The nanobody covers a patch of a bacterial DUF1858 domain-containing protein where a helix bearing leucine and methionine side chains lies beside a partly acidic loop. All structures and outcomes here are computed, so every statement about binding is a prediction from a model.

Target sequence: MQEPGETQPETSGTNKVNITKEMTTGEVTEKYPATREVFSKHFGKSCFDCPAFGTEDVNLACMMHNTDVEMFVSELIEAAQKELDSKAS

Starting nanobody: QVQLQESGGGLVQAGGSLRLSCAASGSTSNISAMGWYRQAPGKEREFVATILIRGNTDYADSVKGRFTISRDNAKNTVYLQMNSLKPEDTAVYYCAVYSALYPGSSDYYQYWGQGTQVTVSS

This is the structural model for those sequences.
């Protein structure tokens, strides 16, 4: 069997971050602790002290905080992926 | 279809208190959250407080400890108790309601009230 020379990382997607707007804010931050910085940036530093945090889905939380959900999820994924990449190195 | 009726705005001295009310009517069975927002002249509308239908609350940093959001379980009415008011709190305050498209949905309609003026004089 012939192995071709490959220049691209075949494992770039094996540590795939799974974040969707249907997940709760609690599920996201528990699974991906680095995403807490994204929540603080957009929702305020004290958002984790509020009783509501962790129980609503990301979509509702974004709507409540006047935050574009697609941009927010993209930032969550970026922070989570950065954390996973740093652990793999 | 959700209709919102706001009340309770007005003029108050710094350090004083006001209580805003917002009554929701119409198709209210899928309401998931209610909240208050404000817009000062020349500024964008900003988050003030929200309450989930289960009662969990959230506040902007700038009002935490001074404002309290609450809900009447028997009515679809949300309140904002505003204490220790500052001139910086002067704005039009808007009620918002978030209604799930269907039971269990993570997609929502958003409805807005017409706004009520709060003016805090020094």
């Amino acid at each position: 069997m012939q192995e071709p020379g490959e220049t691209q990382p075949e494992t770039s997607g094996t540590n795939k971050v799974n974040i969707t707007k249907e997940m709760t804010t609690g599920e996201v931050t528990e699974k991906y602790p680095a995403t807490r910085e994204v929540f603080s940036k957009h929702f305020g530093k004290s958002c984790f002290d509020c009783p509501a945090f962790g129980t609503e889905d990301v979509n509702l939380a974004c709507m409540m905080h006047n935050t574009d959900v697609e941009m927010f999820v993209s930032e969550l994924i970026e922070a989570a992926q950065k954390e996973l990449d740093s652990k793999a190195s | 279809q959700v209709q919102l009726q706001e009340s309770g705005g007005g003029l108050v001295q710094a350090g004083g208190s006001l209580r805003l009310s917002c009554a929701a009517s119409g198709s209210t069975s899928n309401i998931s959250a209610m909240g208050w927002y404000r817009q000062a002249p020349g500024k964008e509308r900003e988050f003030v407080a929200t309450i989930l239908i289960r009662g969990n609350t959230d506040y902007a940093d700038s009002v935490k400890g001074r404002f309290t959001i609450s809900r009447d379980n028997a009515k679809n009415t949300v309140y904002l108790q505003m204490n220790s008011l500052k001139p910086e709190d002067t704005a039009v305050y808007y009620c918002a309601v978030y209604s799930a498209l269907y039971p269990g949905s993570s997609d929502y309609y958003q409805y807005w009230g017409q706004g009520t003026q709060v003016t805090v004089s020094s």

Residues are numbered sequentially along each chain, not by an antibody scheme. Target residues are labelled as such, and all others belong to the nanobody. Each design is built on and compared with the current lead, initially the starting nanobody.

## Design 1

Tyr98Trp + Tyr108Phe sharply lowers predicted affinity. In the lead, both CDR3 tyrosines rest on target Leu60 and Met63, with Tyr98 also reaching target Met64 and Tyr108 hydrogen bonding to target Asp57. The variant has no reliable pose. Crowding by tryptophan or loss of the Tyr108 hydroxyl could be responsible.

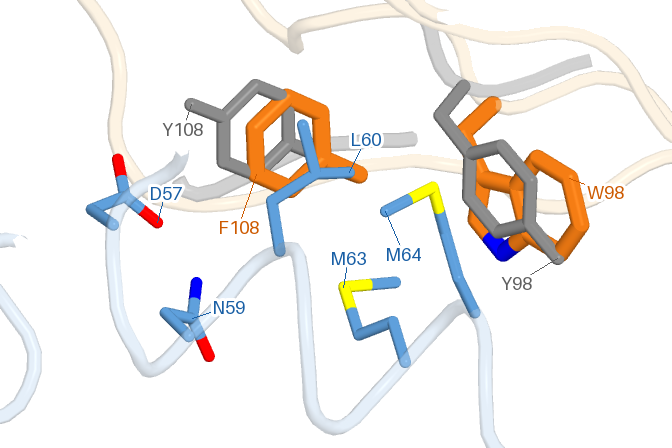
Tyr98Trp and Tyr108Phe near target Asp57, Leu60, Met63 and Met64, with old side chains gray, new ones orange and target residues blue. These views use one predicted model apiece and draw its polar contacts as dashes; only those that persist from model to model count as bonds in the text.

## Design 2

With Ser106Gly + Tyr108Lys, computed binding goes down steeply. Ser106 in CDR3 had touched target Glu22 and made a backbone hydrogen bond to target Asn59. The complex cannot be modelled with confidence. Glycine may loosen the loop, while lysine, despite the nearby target Asp57, lacks a ring to cover the helix.

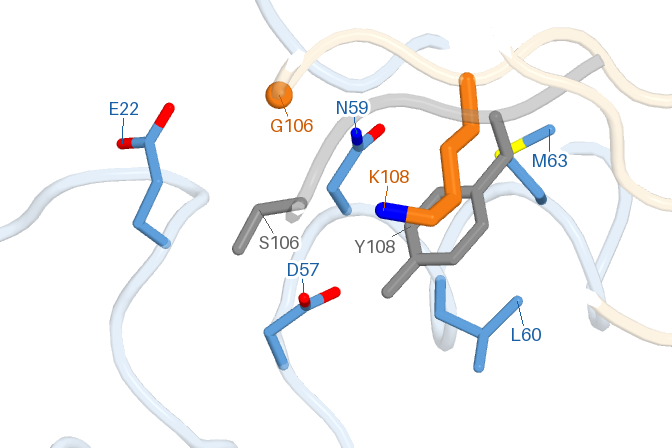
Ser106Gly and Tyr108Lys near target Glu22, Asp57, Asn59, Leu60 and Met63.

## Design 3

Leu52His + Tyr98Leu is predicted to bind worse. Leu98 keeps the tyrosine's hydrophobic partners. In CDR2, however, Leu52 had touched target Ala52, Glu56 and Met64, whereas histidine meets only the glutamate. Nearby Asn56 and Thr57 lose their hydrogen bonds to the backbone of target Pro51 and Ala52, suggesting a looser hold on that loop.

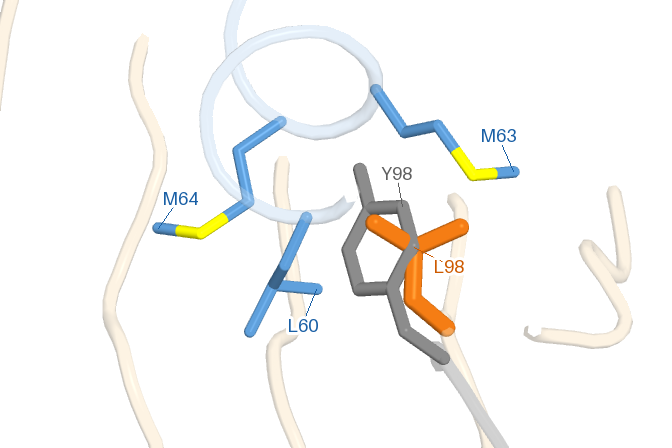
Tyr98Leu beside target Leu60, Met63 and Met64.

## Design 4

Asn56Gln + Ser106Tyr leaves predicted binding essentially unchanged. Gln56 in CDR2 still lies against target Pro51 and Ala52 but gives up the hydrogen bond to the proline's backbone. Tyr106 retains the serine's contacts and also reaches target Asp57. These changes may offset each other or may both matter little, and neither mutation is kept.

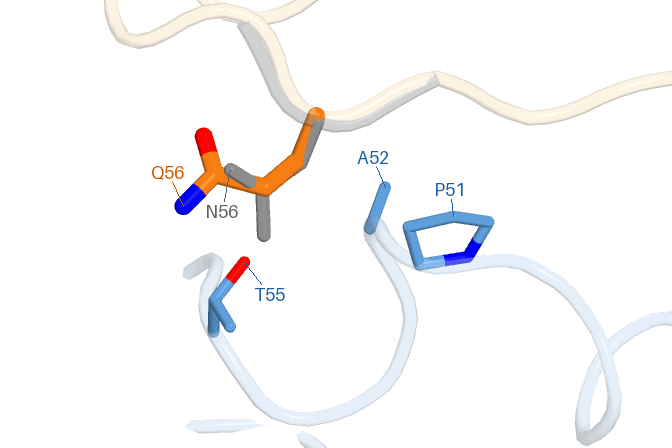
Asn56Gln beside target Pro51, Ala52 and Thr55.

## Design 5

Leu52Arg + Tyr98Phe gives much higher predicted affinity. Arg52 forms a salt bridge with target Glu56 while still touching target Met64, a good match for a site with both acidic and greasy neighbours. Phe98 covers target Leu60, Met63 and Met64 as tyrosine did, without a hydroxyl to accommodate.

In the framework, Lys64 gains a salt bridge with target Asp49, and the Arg45 backbone hydrogen bonds to target Asn66. The bonds from Asn56 and Thr57 to the target backbone disappear, as in design 3, so they seem dispensable. This design becomes the current lead, although the gain cannot be assigned to either mutation alone.

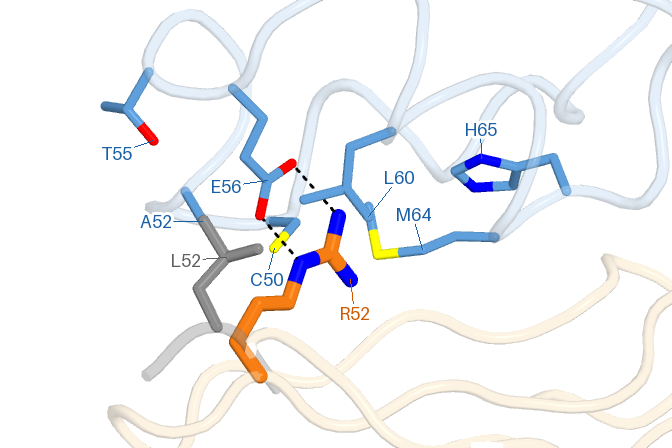
Leu52Arg among target Ala52, Glu56, Leu60 and Met64.

## Design 6

Predicted binding is reduced by Arg52Lys + Asp58Pro. Lysine keeps the positive charge but not the salt bridge with target Glu56, instead hydrogen bonding to the backbone of target Thr55. Pro58 in CDR2 rests against target Met64 and His65 but cannot make the aspartate's hydrogen bond to that histidine. New bonds from Asn56 to the target backbone apparently do not compensate.

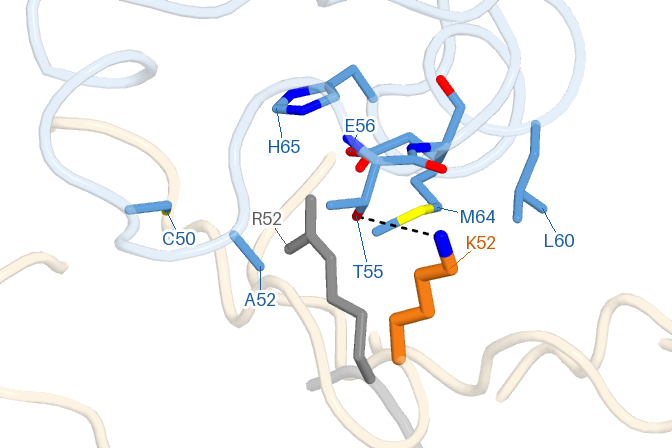
Arg52Lys among target Thr55, Glu56, Leu60 and Met64.

## Design 7

Tyr59Asn + Phe98Tyr is predicted to bind far worse. Tyr59 in CDR2 had made a backbone hydrogen bond to target Ser46, which asparagine only grazes. Tyr98 keeps the phenylalanine's partners, and Arg45 loses its bond to target Asn66. The restored hydroxyl may sit poorly on the hydrophobic patch, but the change at 59 could equally explain the drop.

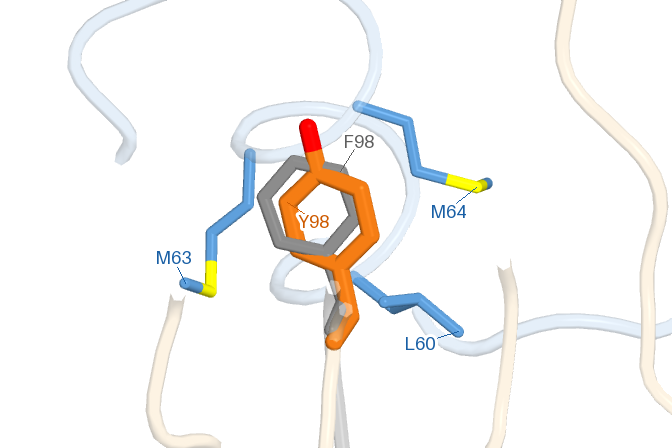
Phe98Tyr against target Leu60, Met63 and Met64.

## Design 8

Computed binding goes down heavily with Ser106Val + Tyr108Asn. Val106 loses the backbone hydrogen bond to target Asn59 and the contact with target Glu22. Asn108 reaches only target Met63, giving up the tyrosine's packing on target Leu60 and its bond to target Asp57. The small amide seems unable to span this surface, and the branched valine may distort the loop.

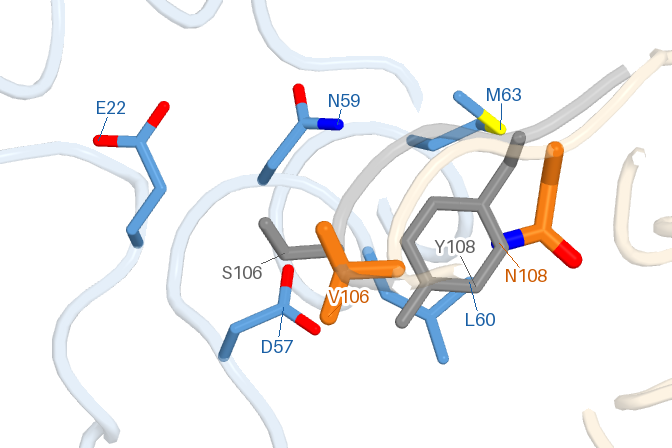
Ser106Val and Tyr108Asn near target Glu22, Asp57, Asn59, Leu60 and Met63.

## Design 9

For Asp58Glu + Gln110Trp, predicted affinity is much lower. In the lead, Asp58 hydrogen bonds to target His65, and Gln110 in CDR3 lies against target Met63. No dependable pose emerges for the variant. The longer acid might misplace its carboxylate, or the bulky indole might not fit beside the helix.

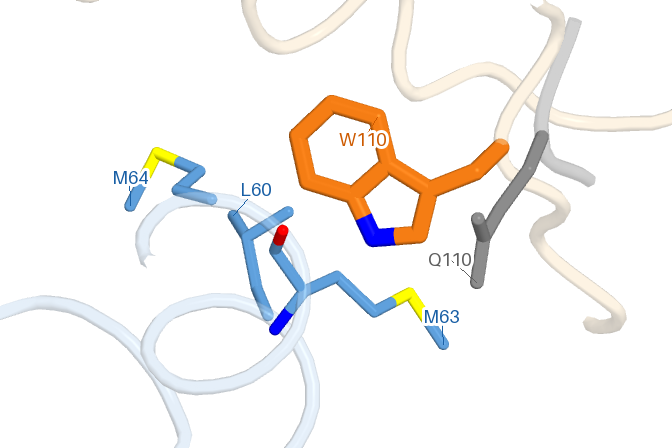
Gln110Trp, laid onto the lead's pose, near target Leu60, Met63 and Met64.

## Design 10

Arg52Lys + Ser105Asp greatly reduces predicted binding. The variant's placement is uncertain, so its contacts cannot be read. Lysine already failed to keep the salt bridge with target Glu56 in design 6. Ser105 in CDR3 only brushes target Asp57, and an aspartate there could add charge repulsion.

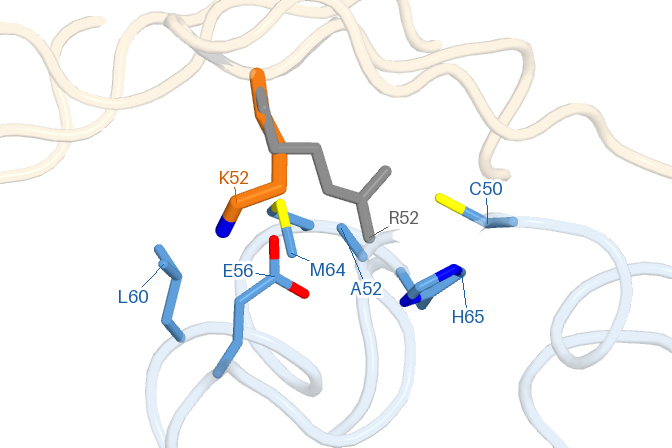
Arg52Lys, laid onto the lead's pose, near target Ala52, Glu56, Leu60 and Met64.

## Design 11

With Tyr59Glu + Gln110Leu, computed binding goes down. Leu110 touches target Met63 just as glutamine did, but Glu59 loses the backbone bond to target Ser46 and makes no lasting contact. Lys64 trades its salt bridge with target Asp49 for a hydrogen bond to target Ser46, and Arg45 releases target Asn66. Together with design 7, this suggests that Tyr59 helps seat the framework.

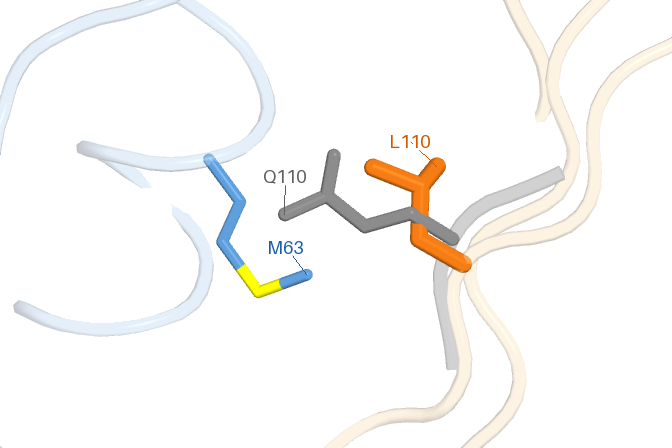
Gln110Leu beside target Met63.

## Design 12

Arg52Trp + Ser106His is predicted to bind much worse. Tryptophan cannot reproduce the arginine's salt bridge with target Glu56, and the model finds no convincing pose. Size at 106 is a less likely explanation, since tyrosine was accommodated there in design 4, though histidine could still contribute.

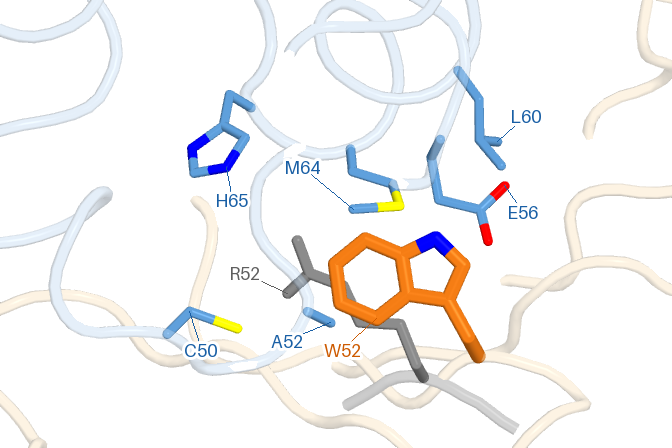
Arg52Trp among target Ala52, Glu56, Leu60 and Met64.

## Design 13

Predicted binding is improved by Ser32Leu + Asp107Glu. Asp107 in CDR3 had formed a salt bridge with target Lys21 in the starting design, but in the lead it merely skims target Asn59. The longer glutamate restores that bridge, although it also approaches the like charge of target Glu22. Leu32 in CDR1, like the serine, makes only marginal contact with target Leu60.

Elsewhere, Tyr108 gains contact with target Asn59, while Ala33 and Thr50 lose target Met64. The salt bridge is a plausible but unproven source of the gain. Both mutations pass into the new lead.

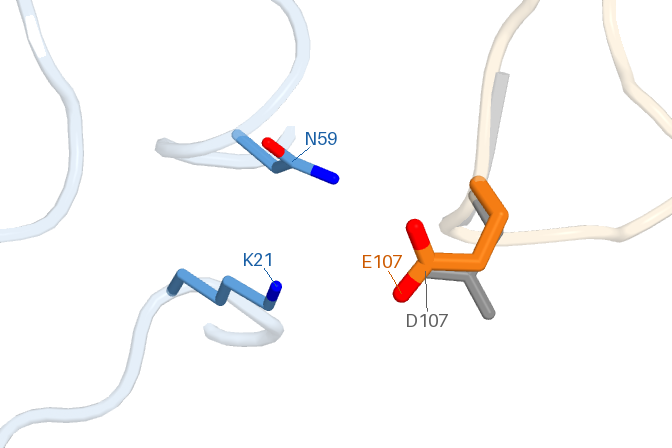
Asp107Glu near target Lys21 and Asn59.

## Design 14

Computed binding goes up with Asn56Asp + Gln110Arg. Asp56 lies on target Pro51 and Ala52 as asparagine did, so its contacts reveal no advantage. Arg110 keeps the glutamine's packing on target Met63 and adds hydrogen bonds to that residue's backbone and to target Asn66. Its long side chain and hydrogen-bond donors appear well suited to the end of the helix. This pair is carried forward as the current lead.

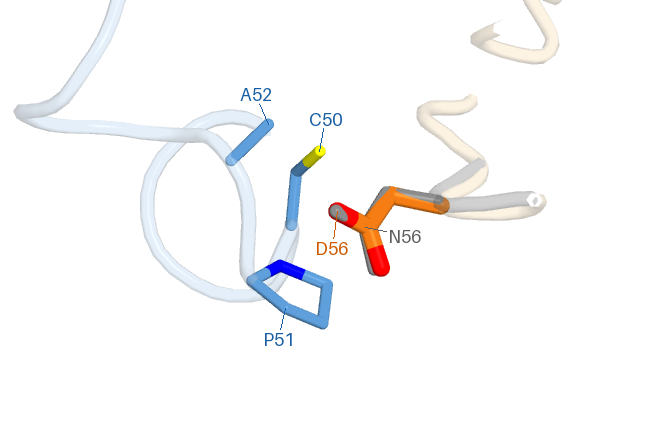
Asn56Asp beside target Cys50, Pro51 and Ala52.

## Design 15

Asp56Leu + Tyr108Ser lowers predicted affinity by a wide margin. Leu56 preserves the packing on target Pro51 and Ala52. Ser108 retains only target Met63, losing target Asp57, Asn59 and Leu60, and Arg52 slips off target Met64. As in design 8, removing the tyrosine ring uncovers much of the site, which is the likelier cause.

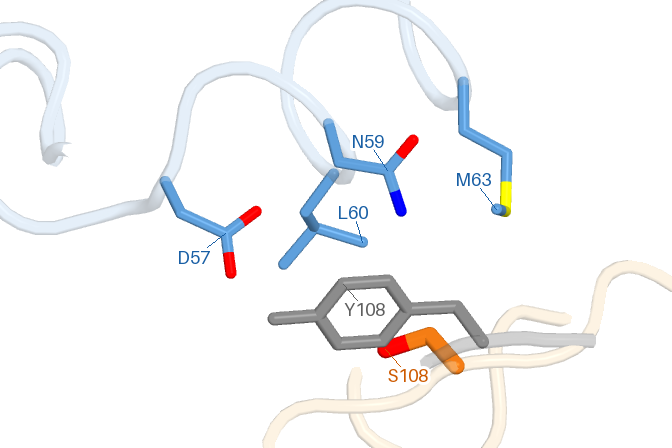
Tyr108Ser near target Asp57, Asn59, Leu60 and Met63.

## Design 16

Predicted binding is severely reduced with Phe98Gly + Ser106His. In the lead, Phe98 covers target Met63 and Met64, and the Ser106 backbone bonds to target Asn59. The variant has no trustworthy pose. Glycine probably leaves a hole over the methionines, although His106, also present in design 12, may share responsibility.

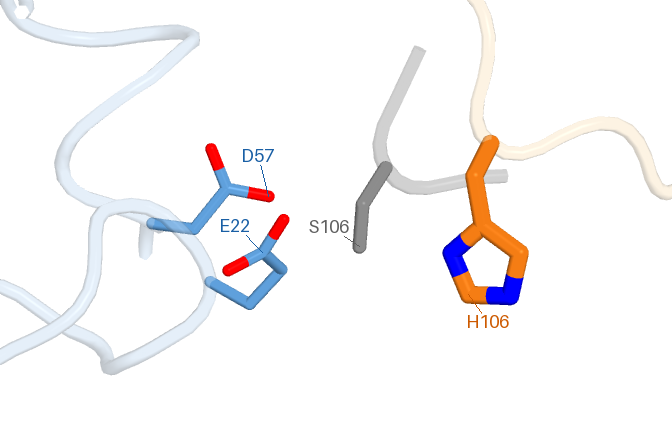
Ser106His, laid onto the lead's pose, near target Glu22 and Asp57.

## Final design

The best overall is design 14, which carries Ser32Leu + Leu52Arg + Asn56Asp + Tyr98Phe + Asp107Glu + Gln110Arg. It has a confidently modelled interface and is predicted to bind far better than the starting nanobody.

Final sequence: QVQLQESGGGLVQAGGSLRLSCAASGSTSNILAMGWYRQAPGKEREFVATIRIRGDTDYADSVKGRFTISRDNAKNTVYLQMNSLKPEDTAVYYCAVFSALYPGSSEYYRYWGQGTQVTVSS

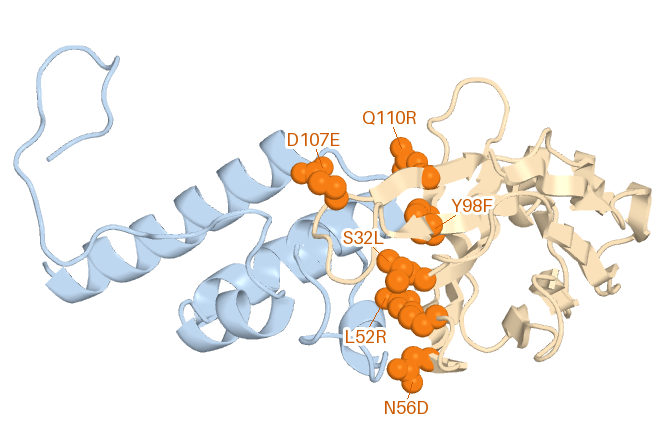
The final complex, with the target pale blue, the nanobody pale orange and side chains that differ from the start as orange spheres.

## What the target wants

The predictions favor hydrophobic cover over target Leu60, Met63 and Met64, edged by polar contacts. Because mutations came in pairs, the preferences at single positions are inferences.

Phenylalanine suits position 98 over the methionines, and tyrosine suits 108, where it both covers the helix and hydrogen bonds to target Asp57. Arginine is favored at 52, pairing with target Glu56, and at 110, bonding to target Met63 and Asn66. Asp58 holds target His65, and the Ser106 backbone holds target Asn59. The framework contributes through Tyr37 on target Met64, Phe47 on target His65, Asp61 at target Lys45 and Ser46, and Lys64 at target Asp49.

Evidence is weaker for Asp56, Leu32 and Glu107. In the final model Leu32 does settle against target Leu60, but the Glu107 salt bridge is not among the contacts.

The predictions argue against replacing Tyr108, Tyr59 or Asp58, against glycine or tryptophan at 98, and against an acid at 105 beside target Asp57. They also disfavor exchanging Arg52, even for lysine, which keeps the charge but loses the salt bridge in the model.